# Fitting an antibody to a DUF2267 protein

A tryptophan sits on one helix of this target, about a turn from an aspartate and close to a run of charged side chains. The target is a DUF2267 domain-containing protein from Actinomycetes, and the binder is an antibody Fv. Every structure here is a prediction, and every verdict on binding is computed from those structures rather than measured.

Target: MDEREFYRTAAQRAGLSREEAADLSWATLQVLAARMSDGEARDLARALPDGLAEPVRAGRTRRQKRYGLIEVEQQVSERIGLTQQEVHEGIRAVLTTLRDIVPDQVFTEAMGQLPGEFRTLVEETA

Starting design: VH: EVQLVESGGGLVQPGGSLRLSCAASGFTLNPYSIHWVRQAPGKGLEWVASIRVFTRIIYYADSVKGRFTISADTSKNTAYLQMNSLRAEDTAVYYCARSRPRKDEKAMDYWGQGTLVTVSS VL: DIQMTQSPSSLSASVGDRVTITCRASQSIGNYLAWYQQKPGKAPKLLIYSASTLQSGVPSRFSGSRSGTDFTLTISSLQPEDFATYYCQQYYEDSPWTFGQGTKVEIK

Numbering runs sequentially along each chain. Antibody residues are marked VH or VL.

In the starting model, VH F54 and T55 of CDR-H2 lie against that tryptophan, target W26. Salt bridges join VH R52 to target D23, VH R102 to target E86, VH K106 to target E19, and VL D94 to target R18.

## VH R100N

What happens when asparagine replaces this CDR-H3 arginine? VH R100N ranks far lower than the start. The arginine has no steady target contact, yet the variant cannot be docked with confidence. Contacts don't explain this, though the arginine may support the loop's shape.

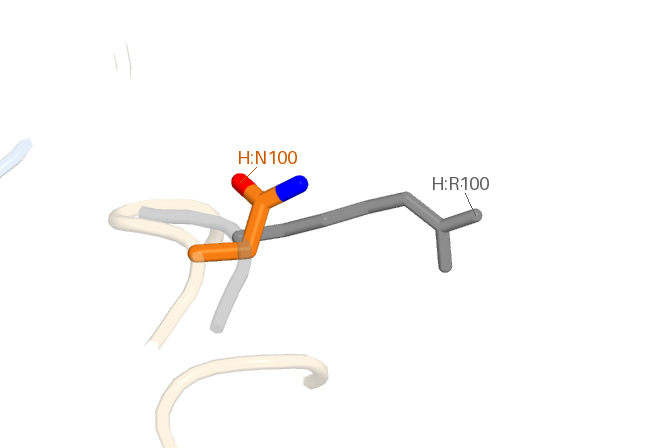
VH R100N, with no target residue close enough to draw; close-ups show old side chains in gray, new ones in orange and target residues in blue. Only one of the repeated predictions is pictured each time, with dashes for its possible hydrogen bonds; a bond that most other predictions lack is treated as absent in the text.

## VH T55P and K106I

How do proline in CDR-H2 and isoleucine in CDR-H3 fare together? The pair is expected to be a much weaker binder. VH T55 rests against target A22, D23 and W26, while VH K106 pairs with target E19. Proline restricts the backbone and isoleucine has no charge, so either could explain why no reliable complex emerges.

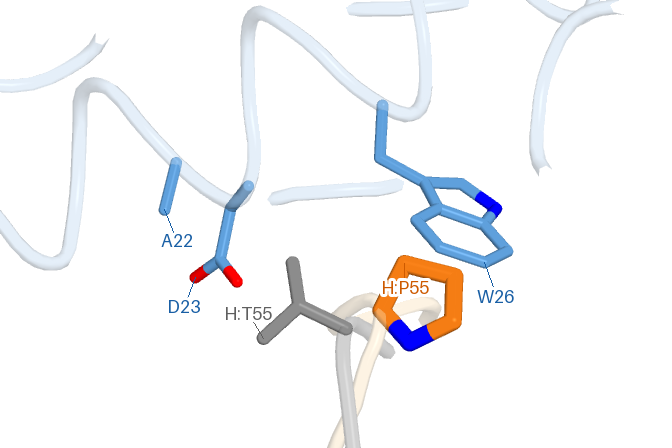
VH T55P beside target A22, D23 and W26.

## VH K106Y and VL D94T

What if two charged residues turn neutral? VH K106Y with VL D94T is a poorer predicted binder, with an uncertain placement. Threonine removes a negative charge near target E19, but it cannot keep the salt bridge to target R18, nor can tyrosine keep the one to E19. Those losses may outweigh any relief from repulsion.

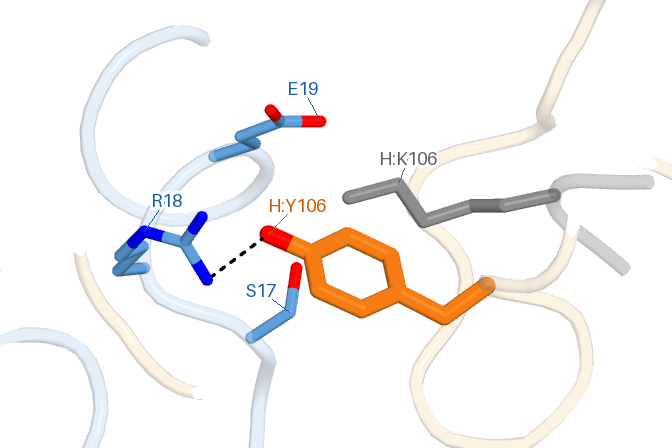
VH K106Y near target S17, R18 and E19.

## VH N30I and R102P

Do nonpolar residues suit these spots in CDR-H1 and CDR-H3? The variant ranks far lower and has no dependable binding mode. VH N30 only grazes target R79, whereas VH R102 pairs with target E86. Proline removes that charge and stiffens the loop, but its effect cannot be separated from the isoleucine's.

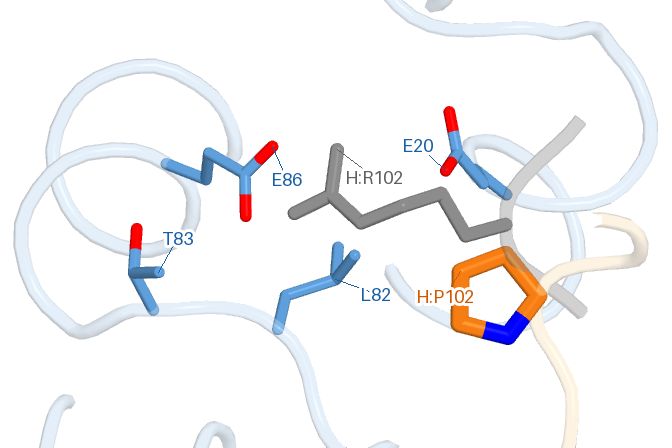
VH R102P with target E20, L82, T83 and E86.

## VH R102M

How about methionine alone at VH 102? Predicted binding is much weaker, and the complex is no longer well defined. Methionine keeps much of arginine's length without the charge that pairs with target E86. A long, oily chain may be a poor match for these acidic surroundings.

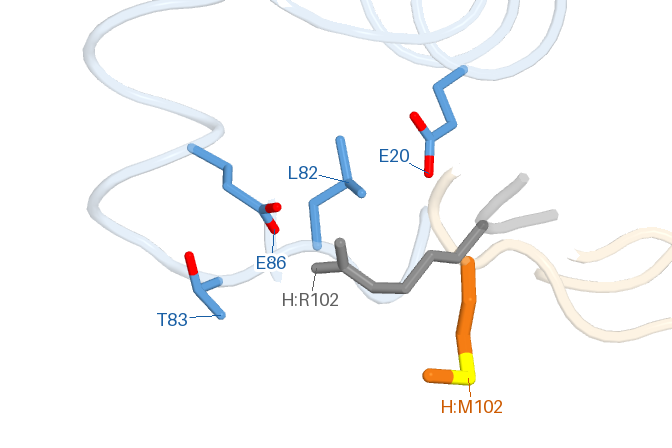
VH R102M with target E20, L82, T83 and E86.

## VH N30R

What does arginine do in CDR-H1? VH N30R is a far poorer predicted binder. The original asparagine brushes target R79, so repulsion between arginines is conceivable. With no trustworthy model of the new complex, that remains a guess.

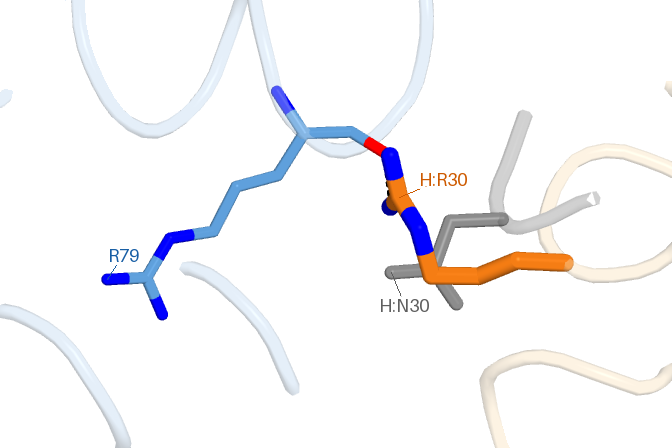
VH N30R near target R79.

## VH T55N and Y59K

Does CDR-H2 take to asparagine and lysine? This variant ranks lower and cannot be placed reliably. Asparagine lacks the methyl-bearing branch of VH T55, which lies against the target helix. VH Y59 skims target R18 and E19, where a lysine would meet both attraction and repulsion. Either mutation could be responsible.

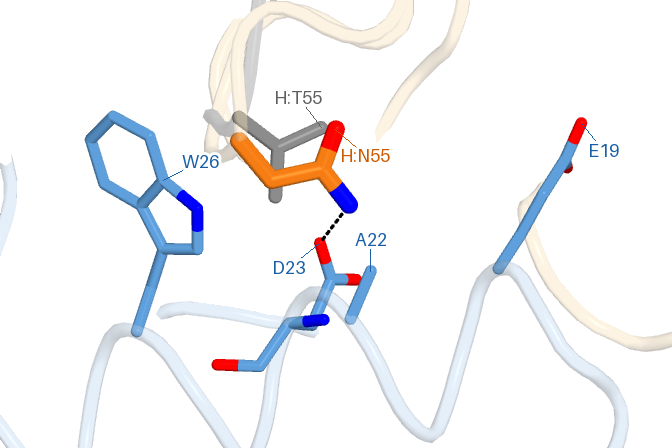
VH T55N beside target E19, A22, D23 and W26.

## VH P101G

What follows when a CDR-H3 proline becomes glycine? VH P101G is expected to be a stronger binder and becomes the best design so far. Glycine keeps the proline's light contacts with target S17, E19 and E20, dropping those with D23 and I80.

The gains lie elsewhere. VH P31 meets target I80, VH R52 adds a salt bridge to target E19, and VH R100 hydrogen-bonds to the backbone of target G81. A smaller, more flexible residue probably lets the loops settle differently.

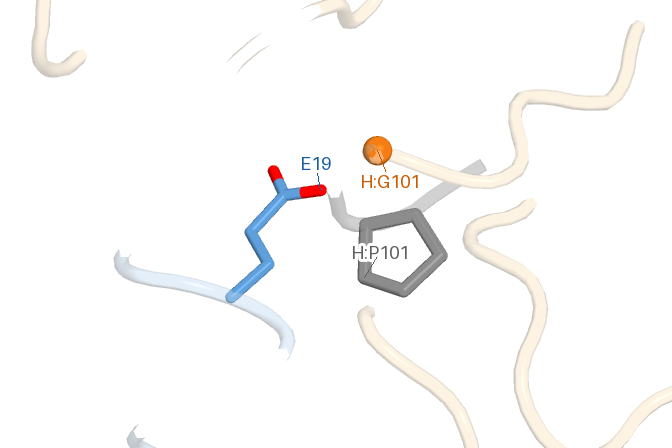
VH P101G near target E19, with the old binder laid onto the new pose.

## VH N30L and R102N

With the glycine in place, how do leucine and asparagine do? The pair ranks far lower than the best design so far, with no convincing docking. VH N30 has no steady contact to lose, but VH R102 now pairs with target E20 as well as E86. Asparagine cannot form those salt bridges, although the leucine may also contribute.

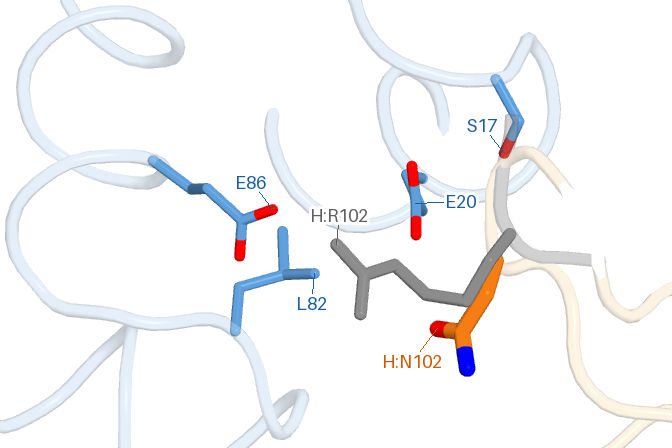
VH R102N with target S17, E20, L82 and E86.

## VH R102S and M108L

And serine at VH 102, paired with leucine at VH 108? This is a better predicted binder, and both mutations carry forward. Serine gives up the salt bridges and only brushes target S17 and E20. Neither residue at VH 108 steadily touches the target.

Elsewhere, VH I57 meets target Y7 and VH K103 meets target L16, while salt bridges from VH R52 to target E19 and VH R56 to target E54 disappear. The arginine at VH 102 is therefore dispensable in this setting. A small side chain may allow a better fit, but the credit belongs to the pair.

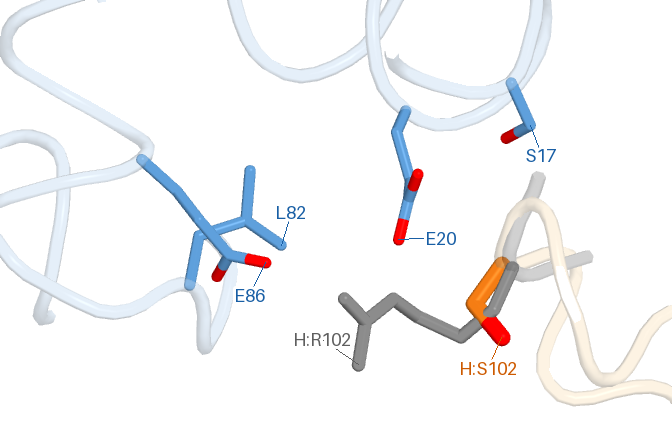
VH R102S with target S17, E20, L82 and E86.

## VH F54Y and VL Y92D

What comes of a hydroxyl on the CDR-H2 ring and an aspartate in CDR-L3? The variant ranks higher and takes over as the best design so far. VH Y54 keeps the phenylalanine's contacts with target D23, W26, A27 and I80, and regains one with R79. Tyrosine plausibly suits a hydrophobic patch with a polar rim.

VL 92 has no steady contact before or after. Its neighbor VL E93, however, now lies against target R18 and hydrogen-bonds to its backbone, while approaching the like-charged target E19. Either mutation could drive the gain.

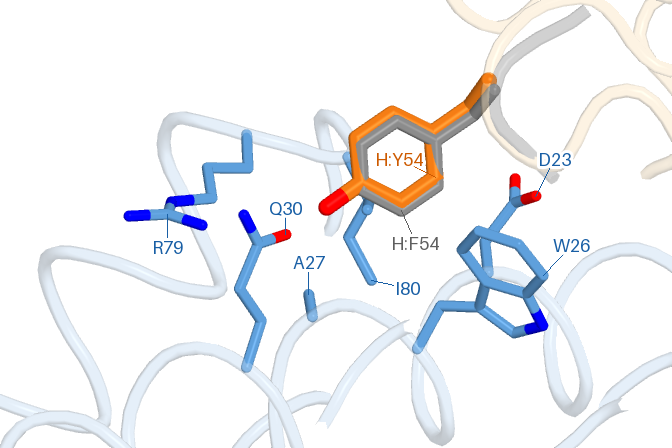
VH F54Y among target D23, W26, A27, Q30, R79 and I80.

## VH T55L

How does a larger hydrophobic residue fare beside the tryptophan? VH T55L is expected to bind much more weakly, and its position on the target becomes uncertain. Threonine already sits against target A22, D23 and W26. Leucine may be too bulky here, and it has no hydroxyl.

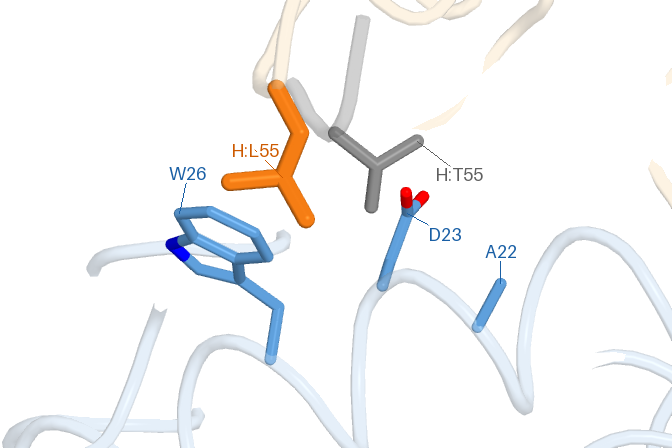
VH T55L beside target A22, D23 and W26.

## VH K103I and VL E93R

What about removing one charge and reversing another? The pair ranks far lower, without a credible complex. VH K103 only skims target G15, S17 and E20, but VL E93 engages target R18 through both a salt bridge and a backbone hydrogen bond. Arginine would put a like charge beside R18, a plausible cause that this double mutant cannot isolate.

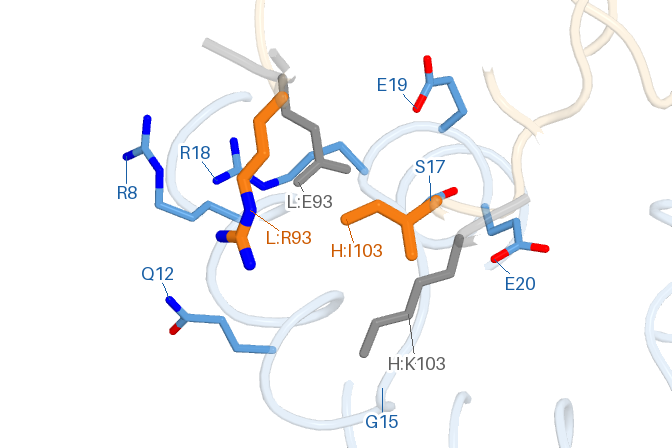
VL E93R and VH K103I near target G15, S17, R18, E19 and E20, with the variant laid onto the earlier design's pose.

## VH T55S and S102D

How do serine in CDR-H2 and aspartate in CDR-H3 compare with the current residues? Together they make a much poorer predicted binder. VH S55 still meets target A22 and forms hydrogen bonds to D23, but loses the contact with W26. VH D102 presses a negative charge against target E20. Lost packing and repulsion may each outweigh the new bonds.

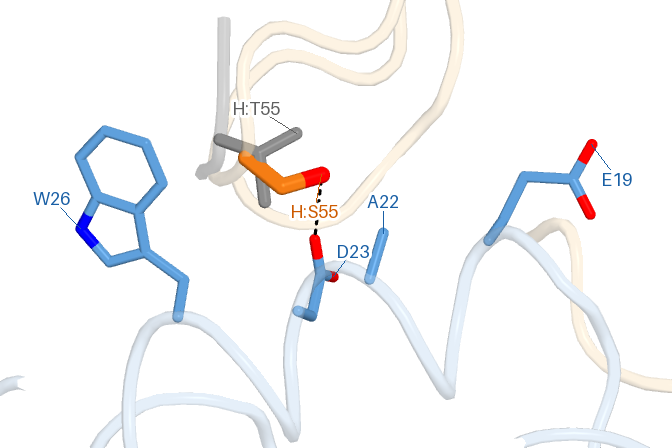
VH T55S beside target E19, A22, D23 and W26.

## VH K103R and VL D94E

Do swaps that preserve charge make a difference? These two rank far lower. VH R103 moves against target G15 and gains a backbone hydrogen bond with target E20. Meanwhile VL D94 pairs with both target R8 and R18, but the longer glutamate keeps only R8. Side-chain length may matter here, though neither mutation is tested alone.

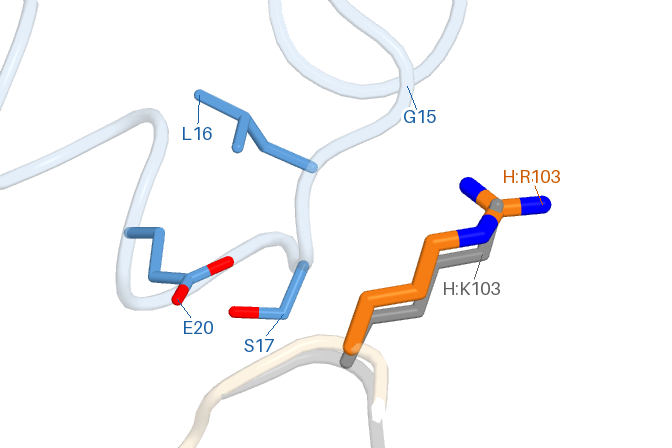
VH K103R near target G15, L16, S17 and E20.

## VH G101K and S102N

What if both small CDR-H3 residues grow? The variant is expected to be a far weaker binder and docks unreliably. VH G101 now makes a backbone hydrogen bond with target S17, and VH S102 brushes target S17 and E20. Larger side chains may disrupt this close approach, despite the acidic partners available to lysine.

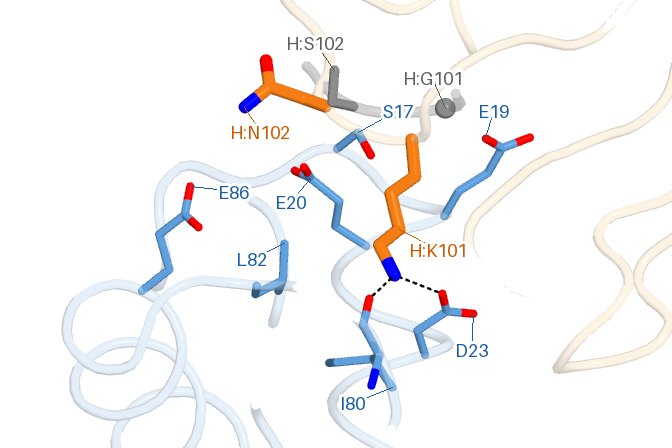
VH G101K and S102N near target S17, E19, E20, D23 and E86.

## VH R52N

What does asparagine do in place of this CDR-H2 arginine? VH R52N ranks far lower, and no clear complex emerges. The arginine lies along target E19 and D23 and forms a salt bridge with D23. Asparagine has neither the reach nor the charge, which probably explains the drop.

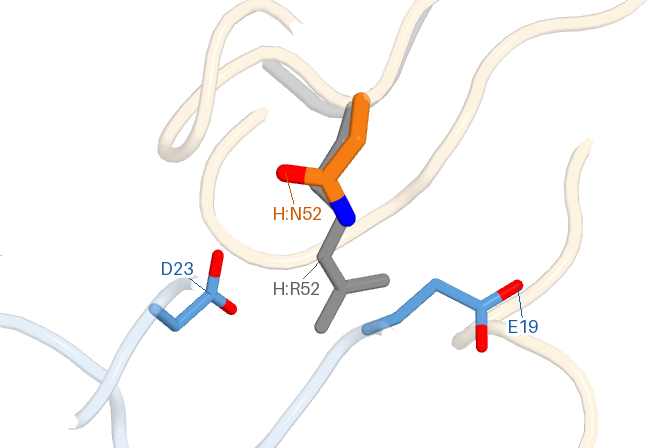
VH R52N near target E19 and D23, with the variant laid onto the earlier design's pose.

## What this target wants

The best design overall carries VH F54Y, P101G, R102S and M108L, plus VL Y92D. It ranks far higher than the start, and its interface is predicted with confidence.

Final design: VH: EVQLVESGGGLVQPGGSLRLSCAASGFTLNPYSIHWVRQAPGKGLEWVASIRVYTRIIYYADSVKGRFTISADTSKNTAYLQMNSLRAEDTAVYYCARSRGSKDEKALDYWGQGTLVTVSS VL: DIQMTQSPSSLSASVGDRVTITCRASQSIGNYLAWYQQKPGKAPKLLIYSASTLQSGVPSRFSGSRSGTDFTLTISSLQPEDFATYYCQQYDEDSPWTFGQGTKVEIK

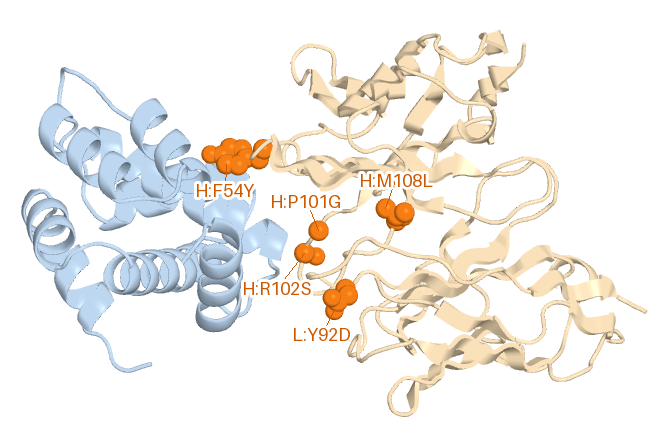
The whole final complex, with the target in pale blue, the binder in pale orange and side chains that differ from the start as orange spheres.

The predictions favor a CDR-H2 fitted closely to the target helix: arginine at VH 52 for target D23, an aromatic ring at VH 54 against target W26 and I80, and threonine at VH 55. Every variant replacing that threonine ranks lower. VH P31 and I57 add nonpolar contacts with target I80 and Y7, respectively.

In CDR-H3, they favor glycine at VH 101, serine at VH 102 in the company of VH L108, and lysine at VH 106 facing target E19. CDR-L3 contributes acids, with VL E93 and D94 meeting target R18 and D94 also reaching target R8. Much of the evidence for these positions comes from paired mutations.

The models argue against extra bulk at VH 55 or 101, a negative charge beside target E20, and a positive charge beside target R18. They also favor leaving VH N30 and R100 alone, even though neither is a main contact in the final interface.